User: What are we starting from?

The target, a lipoyl-binding domain-containing protein from Planctomycetota: MSQPHDVQTGEQHPAPPVRRARLVVPDLGLGSASLAISLWLVGEGERVAAGDRVVEIVAGAATIDLEAPLDGRLIAILRDEDDPVAPGEVLAEFEGAS

The starting minibinder: GIIIEVRVPKNVKDPKVLTLLGIIPLHPDEEVKGYRVWLRLNNPTKEEVDRILEYLRKKSDELEIEVIQ

Computed backbone of the complex, before any changes:
Amino acid sequence: MSQPHDVQTGEQHPAPPVRRARLVVPDLGLGSASLAISLWLVGEGERVAAGDRVVEIVAGAATIDLEAPLDGRLIAILRDEDDPVAPGEVLAEFEGAS
Amino acid sequence: GIIIEVRVPKNVKDPKVLTLLGIIPLHPDEEVKGYRVWLRLNNPTKEEVDRILEYLRKKSDELEIEVIQ
């Protein structure tokens, strides 16, 4: 009993996974300090290298500098400058190169 | 002022340690290069610095912490 119509195509090759990461407000023990986005140094759609500074968060007299987590592109900004933020809150999404 | 630099070594795999410093990798095989965060303090007291250092060391023993003047 042949099954020529059941020839399986070898088309189970999903595209390589796109590397993604989210940047969130870190938890650095600043207590009850009010945190806010001070400045985005990179805009949506811009290319980044891992370690590039991308955003400043102010917490009273302190400033938190966050860096790009991967080589690629900043694809979404989810909190605008002057927005209040809290530890764990998602700020941005990055997509890796290639 | 001073800077507290907090780093996650590149071979740390626990996602909670990465999230503490503000990164959520969205793929399970994501290799994140070593990551760091700078906390810049404008004229902090010794007590403020010590409190932050104590907090960070309690959250994870995998963090590398350096105070830079």
């Amino acid at each position: 009993m042949s099954q020529p119509h059941d020839v399986q195509t070898g088309e189970q090759h999903p595209a390589p996974p796109v590397r993604r990461a989210r940047l969130v407000v870190p938890d650095l023990g600043l207590g009850s300090a009010s945190l806010a986005i001070s400045l985005w140094l990179v805009g949506e759609g811009e290319r980044v290298a891992a370690g590039d500074r991308v955003v400043e968060i102010v917490a009273g007299a302190a400033t938190i500098d966050l860096e790009a987590p991967l080589d690629g592109r900043l694809i979404a900004i989810l909190r605008d400058e002057d927005d209040p933020v809290a530890p764990g809150e998602v700020l941005a999404e990055f997509e890796g190169a290639s | 002022g001073i800077i507290i630099e907090v780093r996650v070594p590149k071979n740390v795999k626990d996602p909670k340690v990465l999230t503490l410093l503000g990164i959520i990798p969205l793929h399970p095989d994501e290799e994140v290069k070593g990551y760091r965060v700078w906390l810049r303090l404008n004229n902090p007291t010794k007590e403020e610095v010590d409190r932050i250092l104590e907090y960070l060391r309690k959250k994870s023993d995998e963090l590398e912490i350096e105070v830079i003047q």

Advisor: The binder's second strand pairs with the target's backbone at Arg22, and its third strand does so at Thr63 and Asp65. Its second helix covers the target loop from Asp27 to Leu30. Every structure and binding verdict here is computed, not measured. Replacements are always in the binder, and each variant builds on the working design, the best so far.

User: Take Lys33 to Arg, Leu39 to Trp and Arg40 to Ser. Leu39 touches target Leu30, and Arg40 grips target Thr63 and Asp65. Say whether predicted binding rises.

Advisor: It doesn't; it falls sharply. Trp39 shifts to target Leu28 and Ile64, while Ser40 loses both the salt bridge and the backbone hydrogen bond, probably loosening the strand pairing.

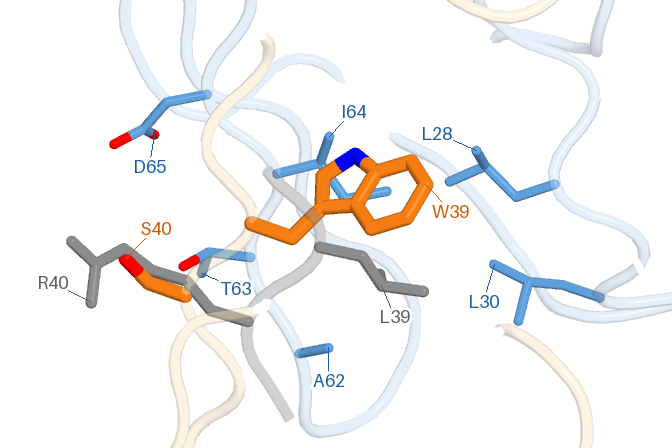
Arg40 to Ser and Leu39 to Trp near target Leu30, Thr63 and Asp65, with old side chains gray, new ones orange and target residues blue. Dashes in these pictures mark polar contacts in a single prediction; only those that persist from model to model count as bonds in the text.

User: Would Gly22 to Leu, Pro25 to Glu and Arg40 to Met make modelled binding worse or better? Gly22 hydrogen-bonds to target Val24's backbone.

Advisor: Much worse. That bond goes, as does binder Ile24's to target Arg22, so leucine may crowd the strand. Uncharged Met40 also gives up the salt bridge.

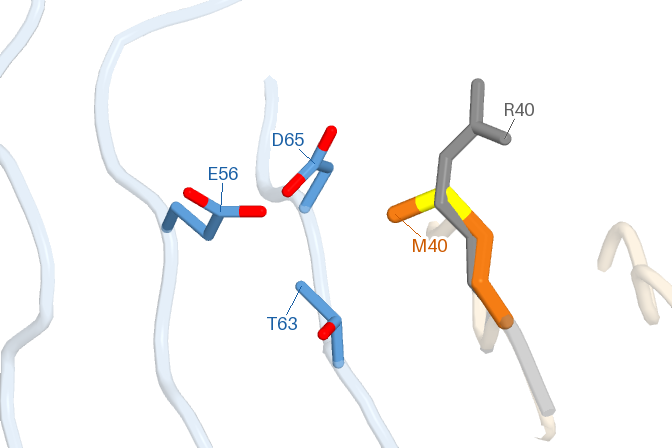
Arg40 to Met beside target Glu56, Thr63 and Asp65.

User: Are Gly22 to Tyr, Glu30 to Gly and Leu56 to Glu harmful or helpful? Glu30 pairs with target Arg19, and Leu56 touches target Leu28.

Advisor: Very harmful in the prediction, which finds no reliable placement for the binder. Bulk at position 22 and charge against a leucine are plausible causes.

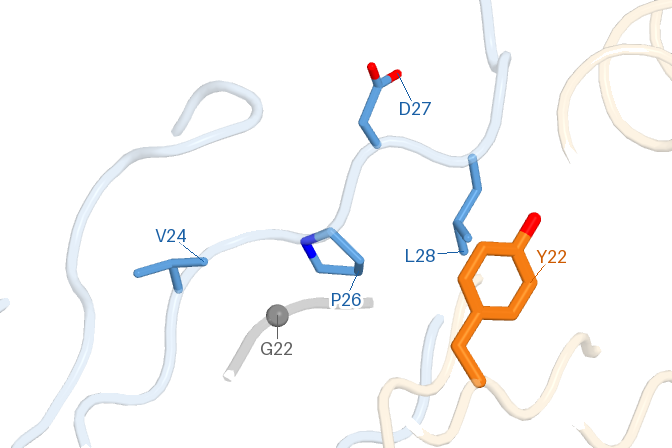
Gly22 to Tyr, overlaid on the earlier pose, near target Val24 and Pro26.

User: Is binding worse after Leu21 to Phe, Trp38 to Tyr and Asn42 to Leu? Leu21 grazes target Leu28; the others bond to target Asp65 and Ala61 through their backbones.

Advisor: No, it is predicted to be about the same. Phe21 settles against target Leu28 and both backbone bonds survive, presumably because they depend little on the side chain. The starting design stays.

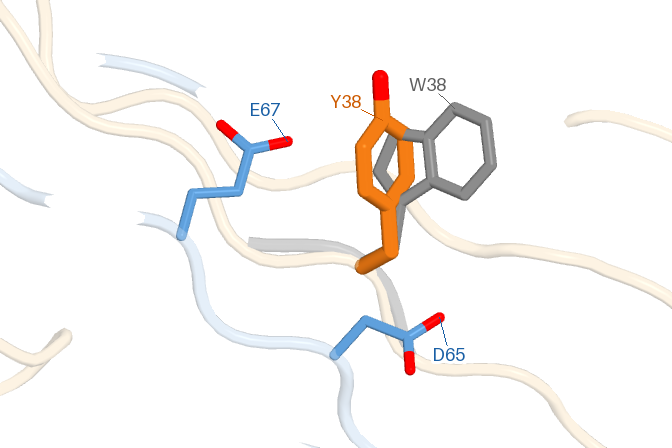
Trp38 to Tyr beside target Asp65 and Glu67.

User: Do we lose affinity with Leu26 to Val, Lys33 to Tyr, Ile52 to Lys and Lys59 to Gln? Leu26 lies on target Arg20 and Arg22, Ile52 touches target Leu30, and Lys59 pairs with target Asp27.

Advisor: Yes, predicted affinity falls. Shorter Val26 misses target Arg22, and Gln59 forms no salt bridge. Lys52 gains hydrogen bonds to the target loop's backbone, apparently too little to compensate.

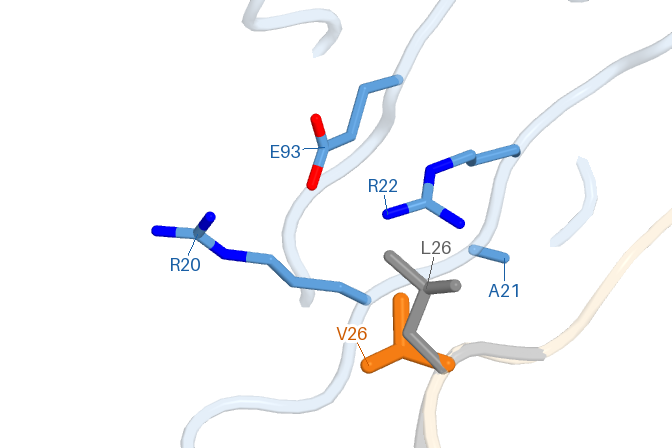
Leu26 to Val near target Arg20 and Arg22.

User: Say whether Glu31 to Met, Leu39 to Glu, Arg40 to Tyr and Leu56 to Phe raise binding. Glu31 only brushes target Arg19; the rest contact target Leu30, Asp65 and Leu28 respectively.

Advisor: They don't; modelled binding drops steeply, with no trustworthy pose. An acid facing target leucines and the removal of Arg40's charge are likely liabilities.

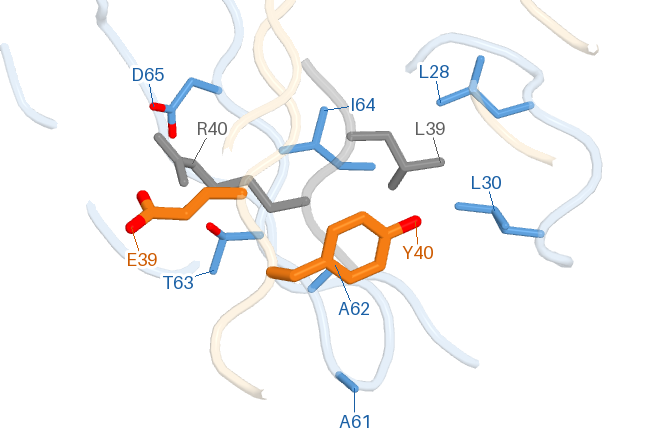
Arg40 to Tyr and Leu39 to Glu near target Leu28, Leu30 and Asp65.

User: Would Leu21 to Met, Ile23 to Val and His27 to Asp be worse or better? Ile23 touches target Pro69, and His27 lies along target Val18 to Arg20.

Advisor: Better, by prediction, and this becomes the working design. Met21 reaches target Leu28, and Val23 keeps its proline contact. Asp27 touches target Arg19 and bonds to the backbone of target Arg20. An acid plausibly suits those arginines, though no single replacement can take the credit.

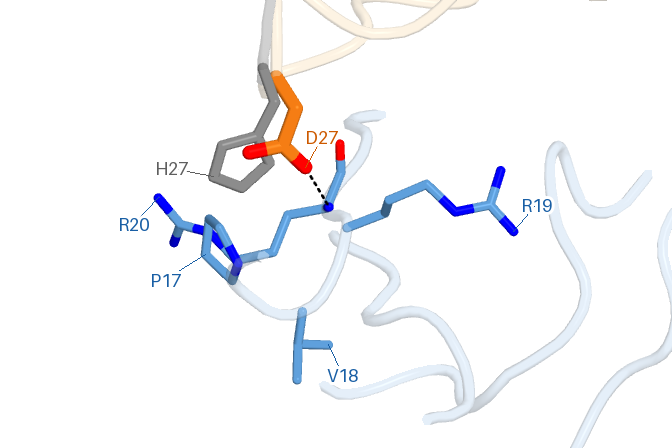
His27 to Asp beside target Val18, Arg19 and Arg20.

User: Are Leu26 to Ile, Asp27 to Leu, Glu30 to Lys and Val37 to Pro harmful or helpful? The first three line target Arg19 to Arg22; Val37 touches target Leu66.

Advisor: Strongly harmful in the model, and the binder shifts. Ile26 gains contacts, but Leu27, Lys30 and Pro37 largely let go. Proline probably distorts the strand, and lysine is a poor neighbour for arginines.

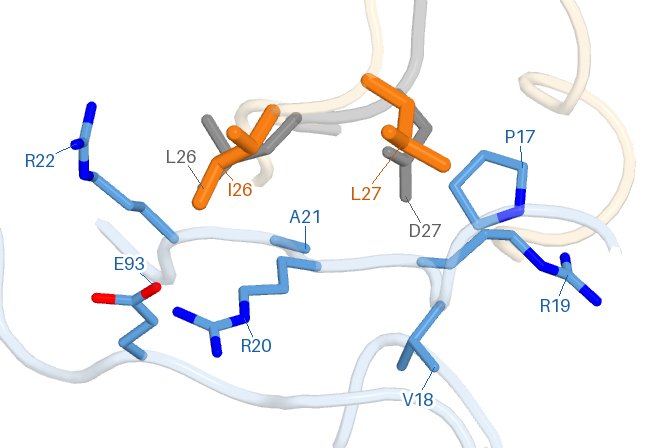
Leu26 to Ile and Asp27 to Leu along target Arg19, Arg20 and Arg22.

User: Is binding worse after Val23 to Phe, Glu30 to Asn and Tyr55 to Met? Tyr55 hydrogen-bonds to target Asp27 and covers target Leu28 and Gly29.

Advisor: Yes, it is expected to be far worse. Phe23 still touches target Pro69 and Asn30 bonds to target Arg20's backbone, but Met55 keeps only target Gly29. Losing the ring and hydroxyl may be costly.

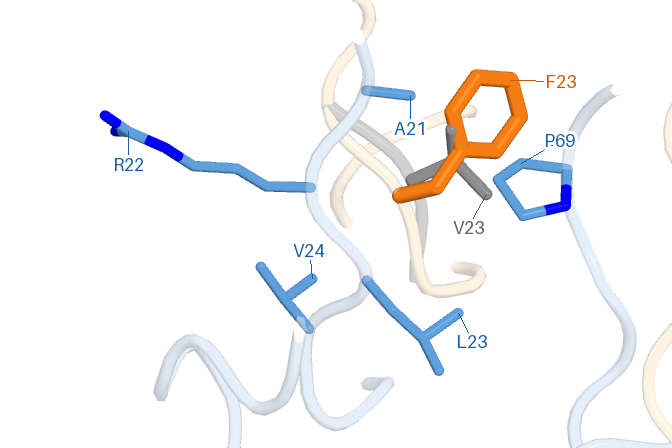
Val23 to Phe near target Leu23 and Pro69.

User: Do we lose affinity with Asp27 to Tyr, Tyr35 to Ile and Leu56 to Ile? Tyr35 bonds to target Glu67's backbone and touches target Pro69.

Advisor: Yes, computed affinity falls. Ile56 holds target Leu28, but Ile35 loses target Glu67 and Tyr27 loses the bond to target Arg20. Those lost polar contacts may explain it.

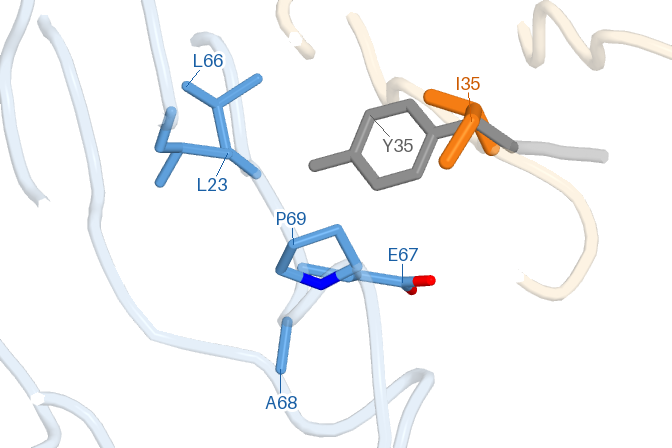
Tyr35 to Ile beside target Glu67 and Pro69.

User: Say whether Met21 to Leu, Val23 to Ile and Leu26 to Glu raise binding. These positions touch target Leu28, Pro69 and the Arg20 and Arg22 pair, respectively.

Advisor: They don't; predicted binding drops. The first two restore starting residues, loosening contact with target Leu28. Glu26 forms no salt bridge and loses target Arg22, suggesting that this spot favors packing against the arginines' nonpolar stems.

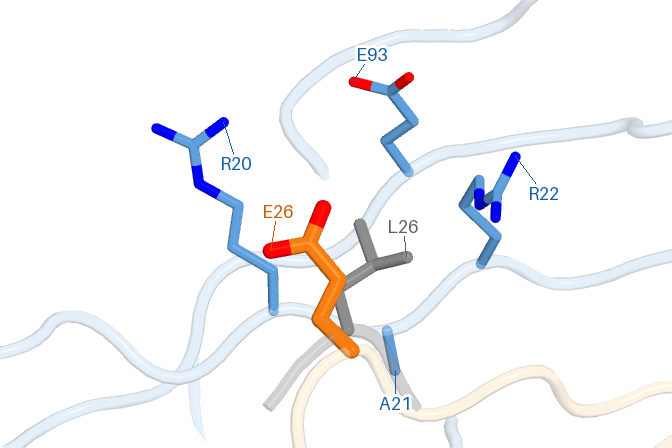
Leu26 to Glu near target Arg20 and Arg22.

User: Would Thr19 to Ile, Leu39 to Tyr and Arg40 to Lys be worse or better? Thr19 grazes target Val24, Leu39 touches target Leu30, and Arg40 now bridges target Glu56 and Asp65.

Advisor: Much worse, as modelled. Lys40 keeps target Asp65 but loses Glu56, perhaps because arginine's broad tip spans acids better. Tyr39 touches more of the target, yet its bulk may share the blame.

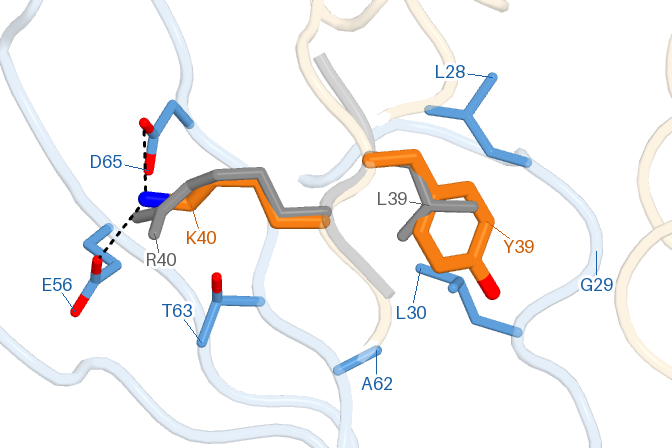
Arg40 to Lys and Leu39 to Tyr near target Leu30, Glu56 and Asp65.

User: Are Val23 to Ile, Lys33 to Val and Arg40 to Asn harmful or helpful? Lys33 sits near the like-charged target Arg19.

Advisor: Predicted to be harmful. That repulsion goes, but Asn40 keeps only its backbone bond to target Thr63, and binder Lys59 loses its salt bridge. The missing charge pairs probably dominate.

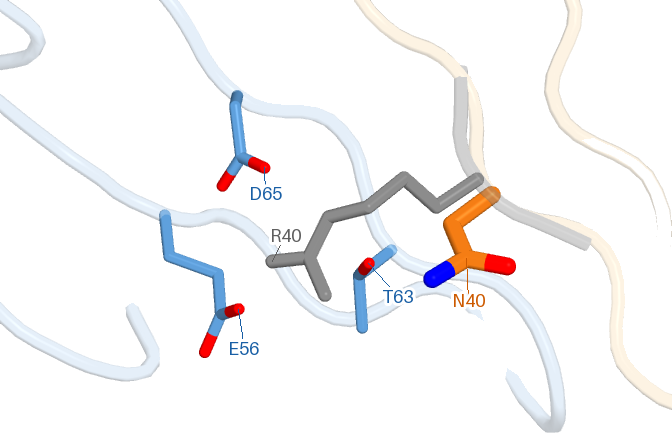
Arg40 to Asn beside target Glu56, Thr63 and Asp65.

User: Is binding worse after Leu20 to Ser, Val23 to Asp and Tyr55 to Thr? Leu20 and Tyr55 both rest on target Asp27.

Advisor: Yes, far worse in the prediction. Ser20 retains just its backbone bond, Thr55 touches only target Gly29, and Asp23 puts charge against target Pro69. Stripping nonpolar cover from these sites likely hurts.

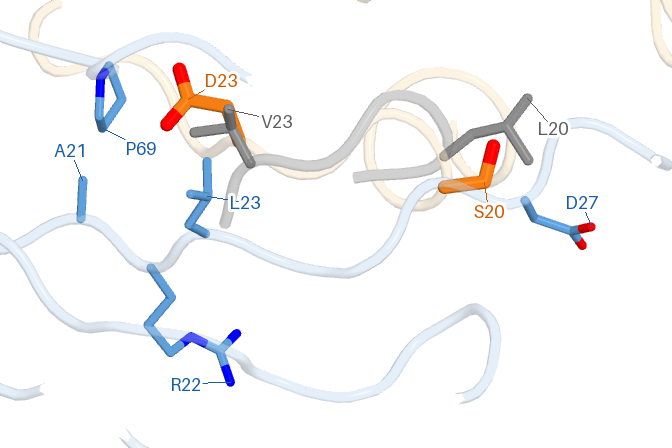
Val23 to Asp and Leu20 to Ser near target Pro69 and Asp27.

User: Do we lose affinity with Glu30 to Arg, Tyr35 to Phe and Val37 to Ile? They contact target Arg19, Glu67 and Leu66 respectively.

Advisor: Yes, expected affinity falls. Ile37 adds target Pro26 and Leu28, but Phe35, lacking the hydroxyl, has no lasting contact, and Arg30 probably repels target Arg19.

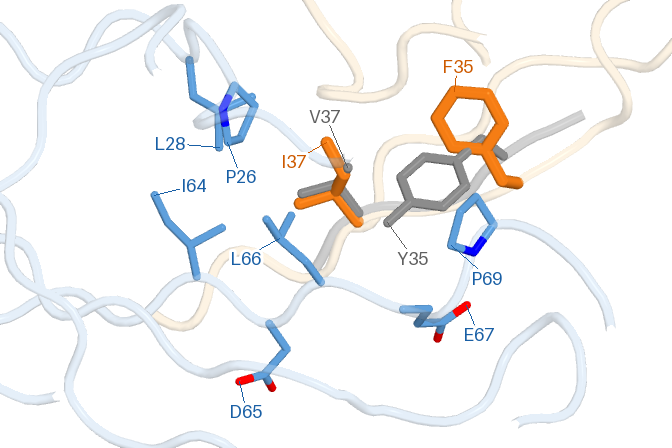
Val37 to Ile and Tyr35 to Phe near target Leu66 and Glu67.

User: Say whether Ile24 to Val, Glu30 to Val, Val32 to Ile and Glu54 to Asn raise binding. Ile24 pairs with the target strand and Glu30 touches target Arg19; the others make no stable contact.

Advisor: They do in the model, giving a new working design. Val24 preserves the pairing, Val30 lies against target Arg19 and Arg20, and Ile32 reaches target Pro69 and Leu70. The added nonpolar packing may help, though the four act together.

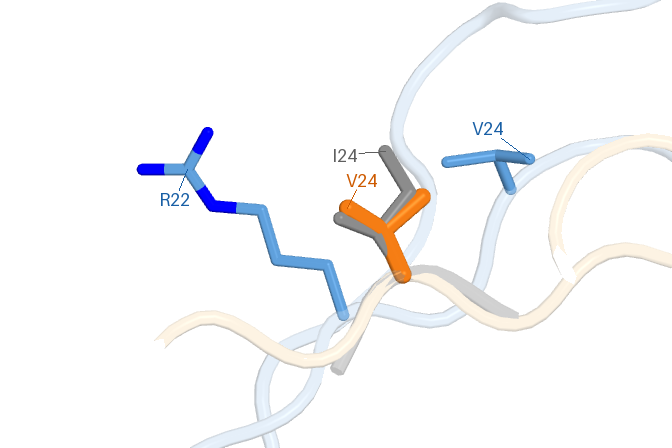
Ile24 to Val beside target Arg22 and Val24.

User: Would Tyr35 to His, Val37 to Trp and Trp38 to Ser be worse or better? They run along target Asp65 to Glu67.

Advisor: Neither, by prediction, so the working design stays. His35 keeps its packing without the hydrogen bond, Ser38 keeps its backbone bond, and Trp37 adds target Pro26 and Leu28. Binder Arg40 loses target Glu56, so gains and losses may cancel.

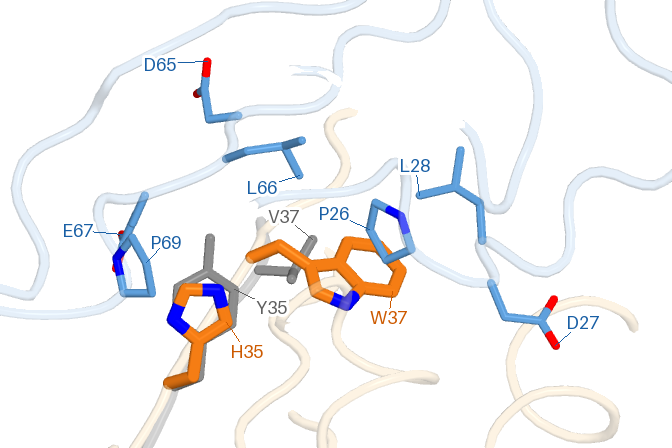
Val37 to Trp and Tyr35 to His near target Pro26, Leu66 and Glu67.

User: Are Met21 to Val, Asp29 to Trp, Tyr35 to His and Ile52 to Trp harmful or helpful? Met21 touches target Leu28, Asp29 target Pro17 and Arg19, and Ile52 target Leu30.

Advisor: Very harmful, as computed. Val21 loses target Leu28, Trp29 loses target Arg19, and His35 slips off target Pro69. Trp52 spreads over the target loop, possibly displacing binder Leu39 from target Leu30. His35 was tolerated before, which points toward the others.

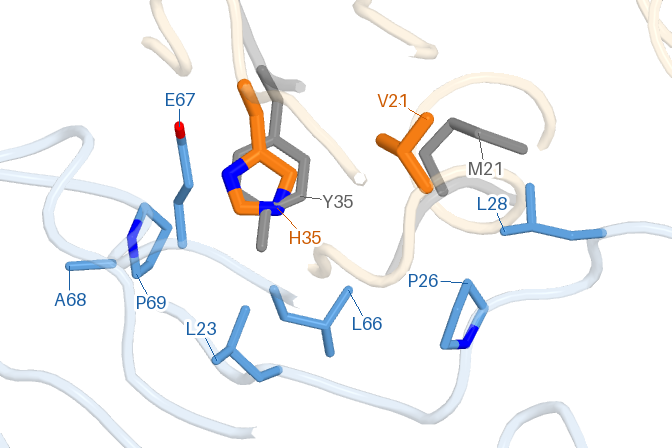
Tyr35 to His and Met21 to Val near target Leu28, Glu67 and Pro69.

User: Is binding worse after Met21 to Leu, Asp27 to Asn and Ile32 to Val? Binder Asp27 now has a salt bridge to target Arg20, and Ile32 touches target Pro69 and Leu70.

Advisor: No, predicted binding is about the same, and the working design stays. Asn27 bonds to the backbones of target Val18 and Arg20, while Leu21 and Val32 barely reach the target. None of the three replaced side chains seems essential.

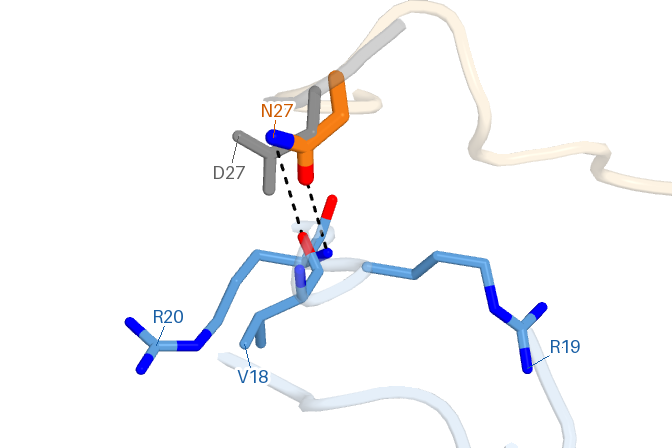
Asp27 to Asn beside target Val18, Arg19 and Arg20.

User: Which design comes out best?

Advisor: The one carrying Met21, Val23, Val24, Asp27, Val30, Ile32 and Asn54. It has a confidently modelled interface and is predicted to bind far better than the start.

Its sequence: GIIIEVRVPKNVKDPKVLTLMGVVPLDPDVEIKGYRVWLRLNNPTKEEVDRILNYLRKKSDELEIEVIQ

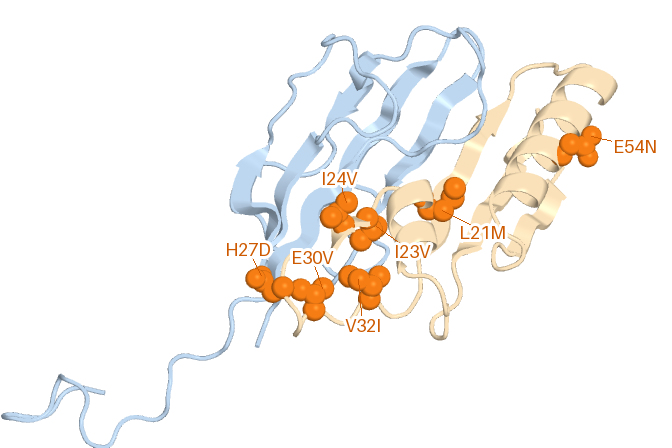
The final complex, with the target pale blue, the binder pale orange and side chains that differ from the start as orange spheres.

User: What does this target want from a binder?

Advisor: The predictions favor backbone pairing through binder positions 22, 24, 26, 38, 40 and 42, keeping glycine at 22. They favor Arg40 against target Glu56 and Asp65, and Tyr55 and Lys59 at target Asp27. Aliphatic side chains at 39, 52 and 56 cover target Leu28 and Leu30.

Along the target's arginines, they favor Leu26, a small hydrogen-bonding Asp or Asn at 27, and Val30. Near target Pro69, they favor Val23 and a polar ring, Tyr or possibly His, at 35. Position 38 is forgiving.

They disfavor replacing Arg40 or Tyr55, bulk at 22 or 39, proline at 37, positive charge at 30, and acids against nonpolar patches. Because replacements come in groups, each preference is an inference.